A tyrosine on a loop of the target, a YHS domain protein from Bacteroidota, touches both chains of this antibody Fv. Around it lie a proline, further tyrosines and a helix bearing glutamates.

Target sequence: MRKLIFKLMLLYASFLQAQTNQKNGVAIEGHDPVAYFTMNKAVRGSKQLQAKFEDATYYFATIDNKRLFEENPRKYIPQYGGYCAYGMSNGYKAPIEPEAFTIVDGKLYLNYNLEVRKEWQKERDERIKRADANWNKMHKK

Starting Fv: VH: QVQLVQSGAEVKKPGASVKVSCKAFGYTFTDYWMHWVRQAPGQGLEWVGWIIPEEGSTRYAQKFQGRVTMTRDTSISTAYMELSRLRSDDTAVYYCARPLGRNVDVLDSWGQGTMVTVSS VL: DIQMTQSPSSVSASVGDRVTIACQASQYIMNRLNWYQQRPGKAPQLLIYKASNLHSGVPSRFSGSGSGTDFTLTINSLQPEDFATYYCQQGRTFTLTFGGGTKLEIK

Every structure and outcome here is computed by structure prediction, and no binding was measured. Numbering runs sequentially along each chain.

That loop tyrosine is target Tyr92. At the start it meets heavy-chain Trp33 and Trp50 as well as light-chain Phe94, while CDR-H3 lies across target Pro95 and Tyr112. Each candidate is compared with the parent, meaning the best design so far.

The first candidate changes heavy-chain tryptophan 50 to methionine and glutamate 55 to asparagine, both in CDR-H2. Predicted binding is far weaker. In the parent, Trp50 rests against target Tyr92 and Glu55 hydrogen-bonds to the backbone of target Lys93. The variant cannot be placed reliably, so losing those contacts is only a plausible explanation.

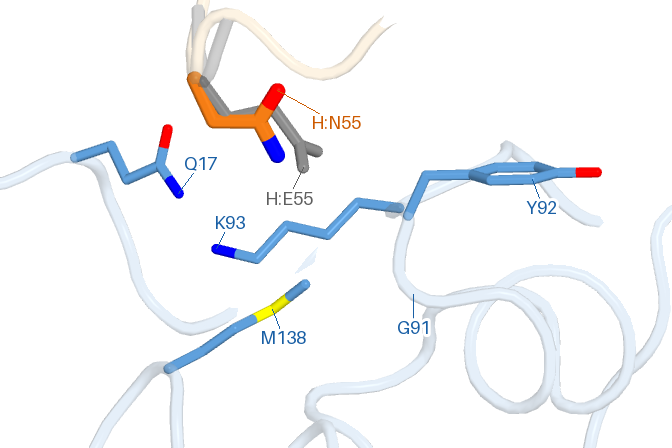
Heavy-chain glutamate 55 (gray) to asparagine (orange), overlaid on the parent's pose, with target Gly91, Tyr92 and Lys93 in blue. Only one of the repeated predictions is pictured each time, with dashes for its possible hydrogen bonds; the text counts only contacts that most of the models share.

Pairing heavy-chain glutamate 55 to asparagine with light-chain arginine 92 to lysine ranks worse. Asn55 loses the bond to target Lys93. In CDR-L3, arginine forms salt bridges with target Glu115 and Glu119, whereas the shorter lysine drops Glu119, though its backbone bonds to target Asn113. Heavy-chain Arg102 also loses its bridge to target Glu29, so several polar losses may contribute.

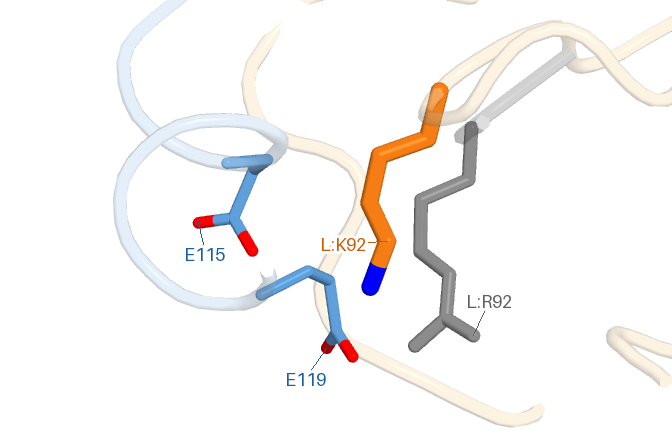
Light-chain arginine 92 to lysine, beside target Glu115 and Glu119.

Next come heavy-chain glutamate 55 to glutamine, heavy-chain aspartate 105 to leucine and light-chain methionine 30 to serine. The modelled interaction gets stronger, and this becomes the parent. Gln55 keeps the backbone bond to target Lys93, and Ser30 still touches target Glu115. Leu105 lies against target Tyr112 without aspartate's hydrogen bond, while heavy-chain Arg102 trades a bond to target Asn21 for one to the Ile96 backbone. CDR-H3 may sit better, but no swap can be credited alone.

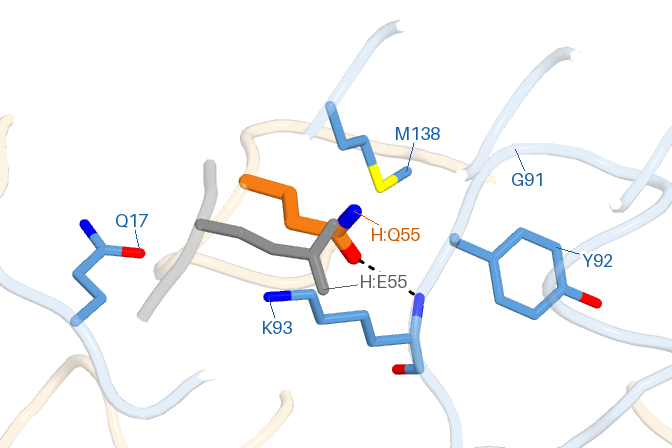
Heavy-chain glutamate 55 to glutamine, near target Gly91, Tyr92 and Lys93.

On its own, light-chain threonine 93 to leucine is predicted to improve binding, and it is carried forward. Threonine at this CDR-L3 position touches target Val116, and leucine extends to Glu119 too. The longer nonpolar side chain probably covers more of the helix, including the carbon stem of the glutamate. Some contacts shift elsewhere, with heavy-chain Gln55 gaining a bond to the target Gly91 backbone.

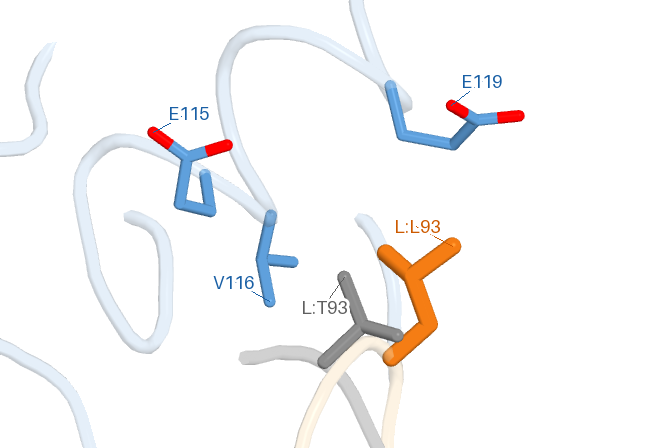
Light-chain threonine 93 to leucine, with target Glu115, Val116 and Glu119.

Changing heavy-chain tryptophan 33 to valine and glutamine 55 to methionine is far inferior by the score. The parent's CDR-H1 tryptophan covers target Tyr92 and Ala94, and its glutamine bonds to the backbone of the same loop. No trustworthy arrangement emerges for the variant, but valine is much smaller and methionine lacks the amide, so both contacts presumably suffer.

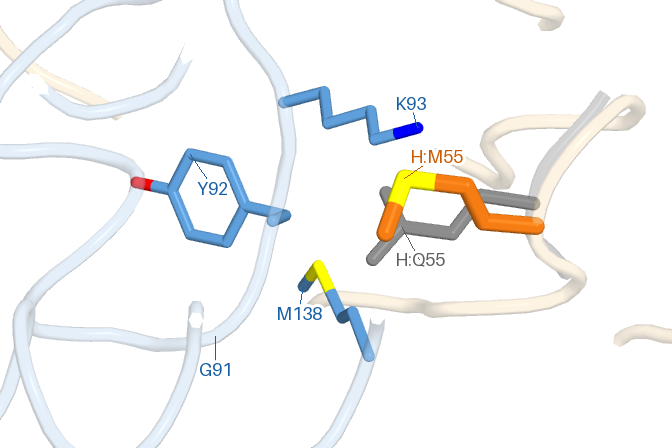
Heavy-chain glutamine 55 to methionine, superimposed on the parent's pose near target Gly91, Tyr92 and Lys93.

With heavy-chain glutamate 54 to tyrosine, asparagine 103 to proline and leucine 105 to tyrosine, the candidate ranks far worse. All three original residues only graze the target. Tyr54 now bonds to the target Lys93 backbone and Tyr105 leans on target Tyr112, yet heavy-chain Arg102 leaves target Pro95. Proline may distort CDR-H3, though the contacts hardly explain so large a drop.

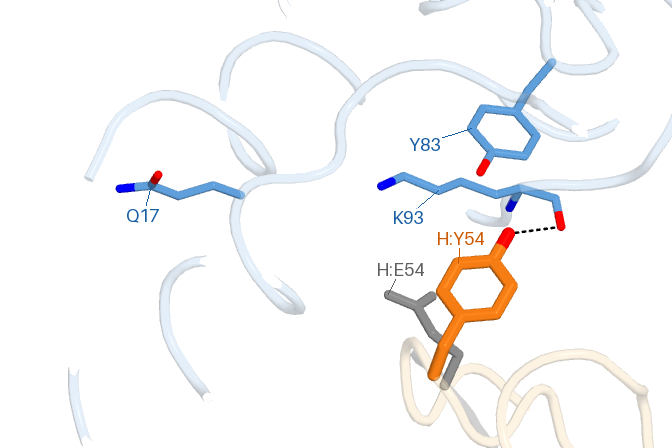
Heavy-chain glutamate 54 to tyrosine, with target Gln17, Tyr83 and Lys93.

Swapping light-chain tyrosine 28 to tryptophan leaves predicted binding about the same, so the parent stays. Either ring in this CDR-L1 position lies against target Glu115, and the larger one finds no new partner.

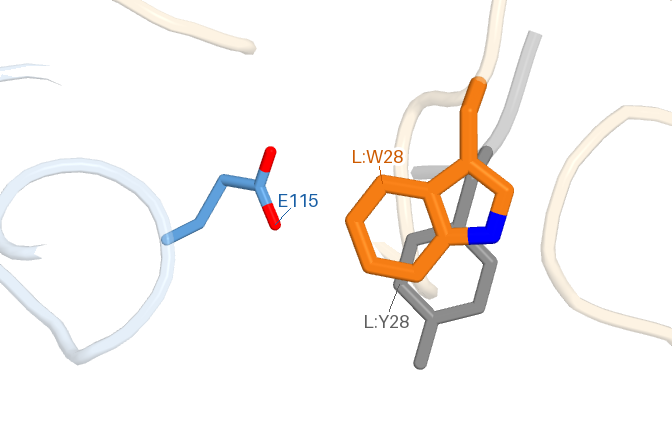
Light-chain tyrosine 28 to tryptophan, next to target Glu115.

Heavy-chain tryptophan 33 to phenylalanine, glutamine 55 to glutamate and arginine 102 to serine are together predicted to impair binding. Phe33 keeps target Ala94 but misses Tyr92, and Glu55 bonds to target Lys93 but not Gly91. Ser102 still touches target Pro95, without arginine's salt bridge to Glu29 or bond to Ile96. Any of these losses could matter.

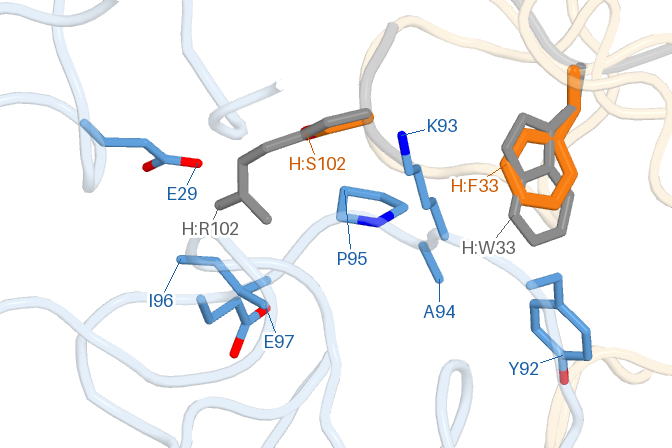
Heavy-chain arginine 102 to serine and tryptophan 33 to phenylalanine, with target Glu29, Tyr92, Ala94 and Pro95.

When heavy-chain arginine 102 to tyrosine accompanies light-chain phenylalanine 94 to tyrosine, the modelled interaction gets much weaker. Tyr102 touches target Lys23, Glu29 and Pro95 but cannot form a salt bridge. Phe94 sits among target Cys84, Tyr86, Tyr92, Ala94, Tyr112 and Val116; its replacement loses Cys84, and heavy-chain Trp33 slips off target Tyr92. An added hydroxyl may fit poorly in this largely nonpolar pocket.

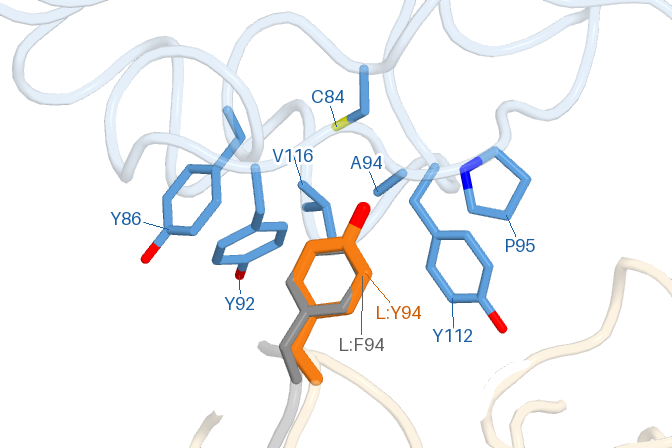
Light-chain phenylalanine 94 to tyrosine, among target Cys84, Tyr86, Tyr92 and Tyr112.

Another candidate combines light-chain arginine 32 to leucine, threonine 95 to leucine and leucine 96 to glycine. It ranks about level with the parent and is not kept. Position 32, in CDR-L1, gives up a salt bridge to target Glu97 and contact with Asn113 to lie against Glu115, perhaps an even trade. Light-chain positions 95 and 96 make no lasting target contact before or after.

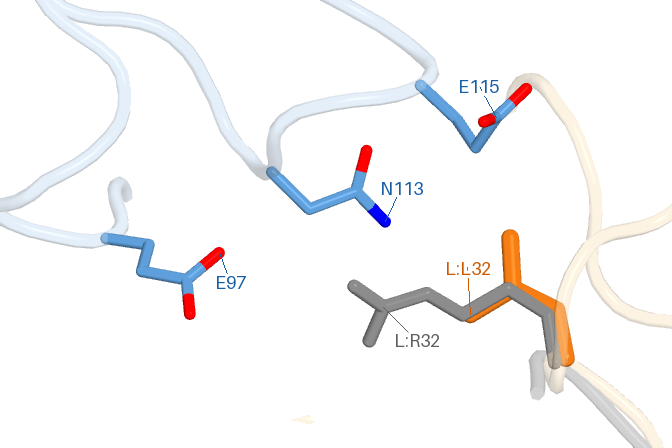
Light-chain arginine 32 to leucine, with target Glu97, Asn113 and Glu115.

Heavy-chain tryptophan 50 to tyrosine plus light-chain phenylalanine 94 to serine makes predicted binding far weaker. Both parent rings touch target Tyr92, and serine is too small to fill phenylalanine's pocket. Lost aromatic packing is the likely cause, although the variant's placement is too uncertain to show it.

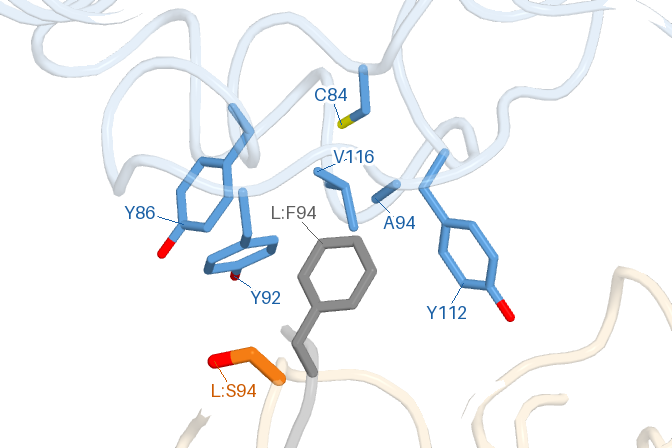
Light-chain phenylalanine 94 to serine, overlaid on the parent's pose among target Tyr86, Tyr92 and Tyr112.

Within CDR-H3, heavy-chain arginine 102 to valine with asparagine 103 to tryptophan is inferior by the score. Valine retains contact with target Pro95 but loses the polar links to Glu29 and Ile96. Tryptophan, like asparagine, merely brushes target Tyr112, so its bulk seems to offer little in return.

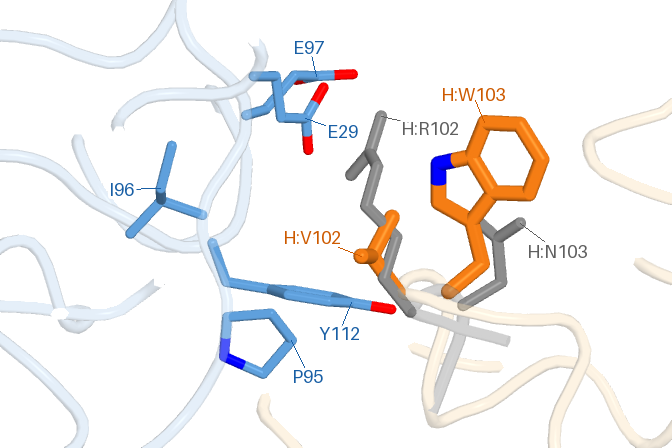
Heavy-chain arginine 102 to valine and asparagine 103 to tryptophan, near target Glu29, Pro95 and Tyr112.

Combining heavy-chain glutamate 54 to serine, heavy-chain arginine 102 to glycine and light-chain arginine 32 to serine leaves the modelled interaction about unchanged, and the parent stands. Position 54 remains peripheral, while the salt bridges to target Glu29 and Glu97 both disappear. The contacts do not explain this tolerance, which cautions against calling either arginine essential.

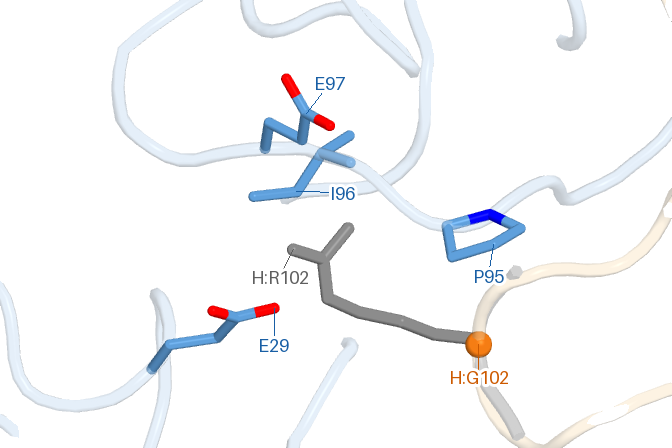
Heavy-chain arginine 102 to glycine, with target Glu29, Pro95, Ile96 and Glu97.

A candidate carrying heavy-chain arginine 102 to lysine, light-chain serine 30 to aspartate and light-chain phenylalanine 94 to methionine ranks worse. Lysine preserves the bridge to target Glu29 but not the bond to Ile96. Asp30 puts a negative charge beside target Glu115, and Met94 reaches only Tyr86 and Tyr112 of the target pocket. Repulsion and poorer filling are both reasonable suspects.

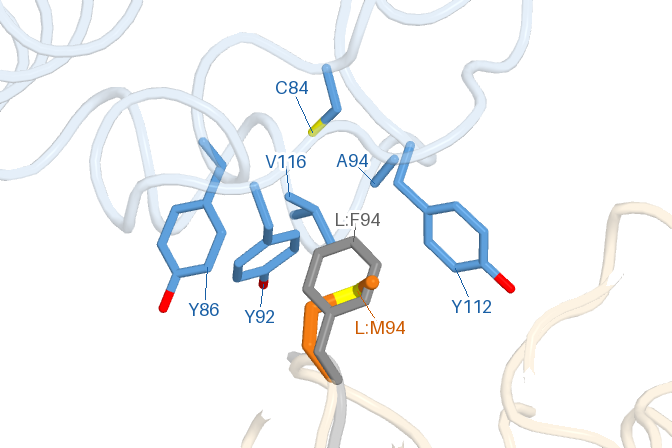
Light-chain phenylalanine 94 to methionine, among target Cys84, Tyr86, Tyr92 and Tyr112.

Heavy-chain glutamine 55 to aspartate with light-chain arginine 32 to leucine is superior by the score and becomes the parent. The short aspartate gives up the backbone bonds to target Gly91 and Lys93, and leucine again exchanges the target Glu97 bridge for contact with Glu115. These contacts do not readily explain the gain. Leu32 also appeared in a neutral candidate with different companions, so the credit belongs to the pair.

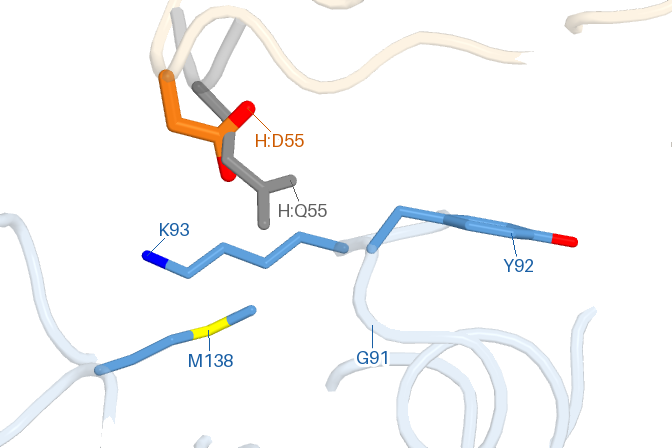
Heavy-chain glutamine 55 to aspartate, near target Gly91, Tyr92 and Lys93.

Taking heavy-chain glutamate 54 to tyrosine, light-chain tyrosine 28 to lysine and light-chain leucine 32 to lysine is predicted to impair binding. Tyr54 finds the backbone of target Ala18, while Lys28 loses tyrosine's faint contact with target Glu115. Lys32 forms a salt bridge with that glutamate as light-chain Arg92 loses its own, which suggests the two compete for one partner.

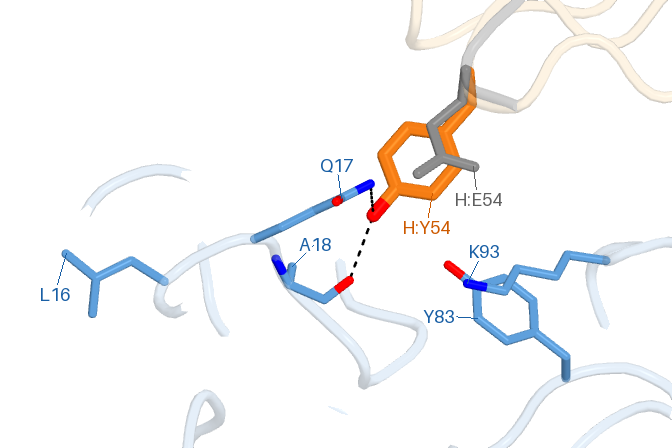
Heavy-chain glutamate 54 to tyrosine, with target Gln17, Ala18 and Lys93.

With heavy-chain tryptophan 50 to methionine and leucine 105 to methionine, the modelled interaction gets weaker. Met50 fails to hold tryptophan's contact with target Tyr92, and position 105 only skims target Tyr112 either way. Heavy-chain Arg59 now lies against target Tyr92 and heavy-chain Glu54 pairs with target Lys93, apparently without making up for the missing ring.

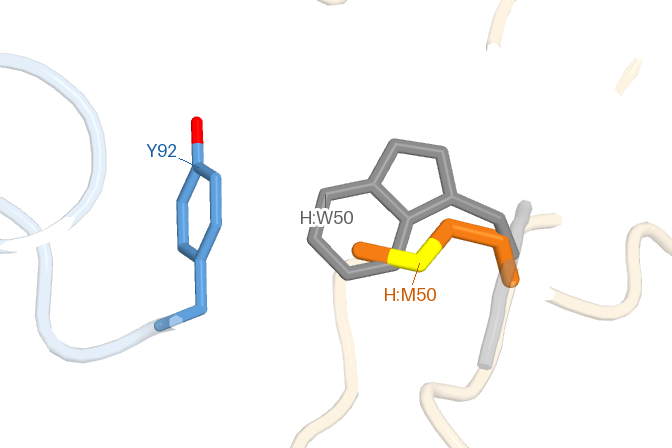
Heavy-chain tryptophan 50 to methionine, beside target Tyr92.

The best design overall differs from the start by heavy-chain Asp55 and Leu105 and light-chain Ser30, Leu32 and Leu93. It ranks far better than the starting Fv, and its interface is predicted with confidence.

Final Fv: VH: QVQLVQSGAEVKKPGASVKVSCKAFGYTFTDYWMHWVRQAPGQGLEWVGWIIPEDGSTRYAQKFQGRVTMTRDTSISTAYMELSRLRSDDTAVYYCARPLGRNVLVLDSWGQGTMVTVSS VL: DIQMTQSPSSVSASVGDRVTIACQASQYISNLLNWYQQRPGKAPQLLIYKASNLHSGVPSRFSGSGSGTDFTLTINSLQPEDFATYYCQQGRLFTLTFGGGTKLEIK

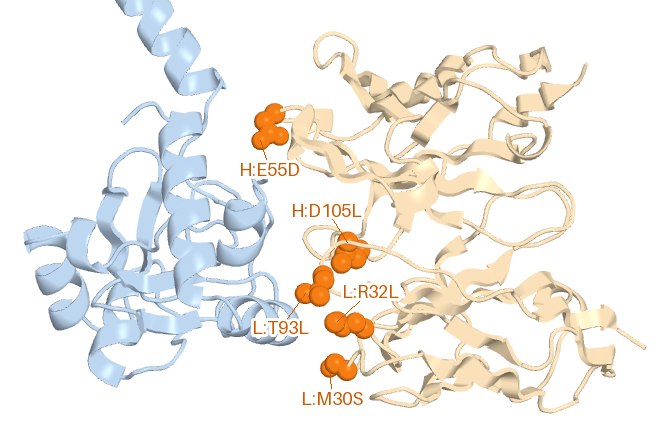
The whole final complex, with the target pale blue, the Fv pale orange and side chains that differ from the start as orange spheres.

For this target, the predictions favor an aromatic core around its Tyr92: tryptophans at heavy-chain 33 and 50, and phenylalanine at light-chain 94 filling the pocket. Every candidate altering one of these ranks worse, though always with other swaps present. Heavy-chain Val104, never varied, adds nonpolar contact with target Pro95 and Tyr112.

Along the target helix, they favor leucine at light-chain 93 against Val116 and Glu119, the only gain traced to a single swap. Light-chain Arg92 pairs with the helix glutamates, and uncharged light-chain residues 30 and 32 sit against target Glu115. Arginine at heavy-chain 102 suits target Glu29 and the Ile96 backbone, although glycine is tolerated in one combination, and heavy-chain 55 need not hydrogen-bond to the target.

On the less certain evidence of combined swaps, the predictions argue against shrinking the core rings, putting a hydroxyl in the pocket, placing an acid or a competing lysine beside target Glu115, and installing tyrosine at heavy-chain 54 or proline or tryptophan at heavy-chain 103.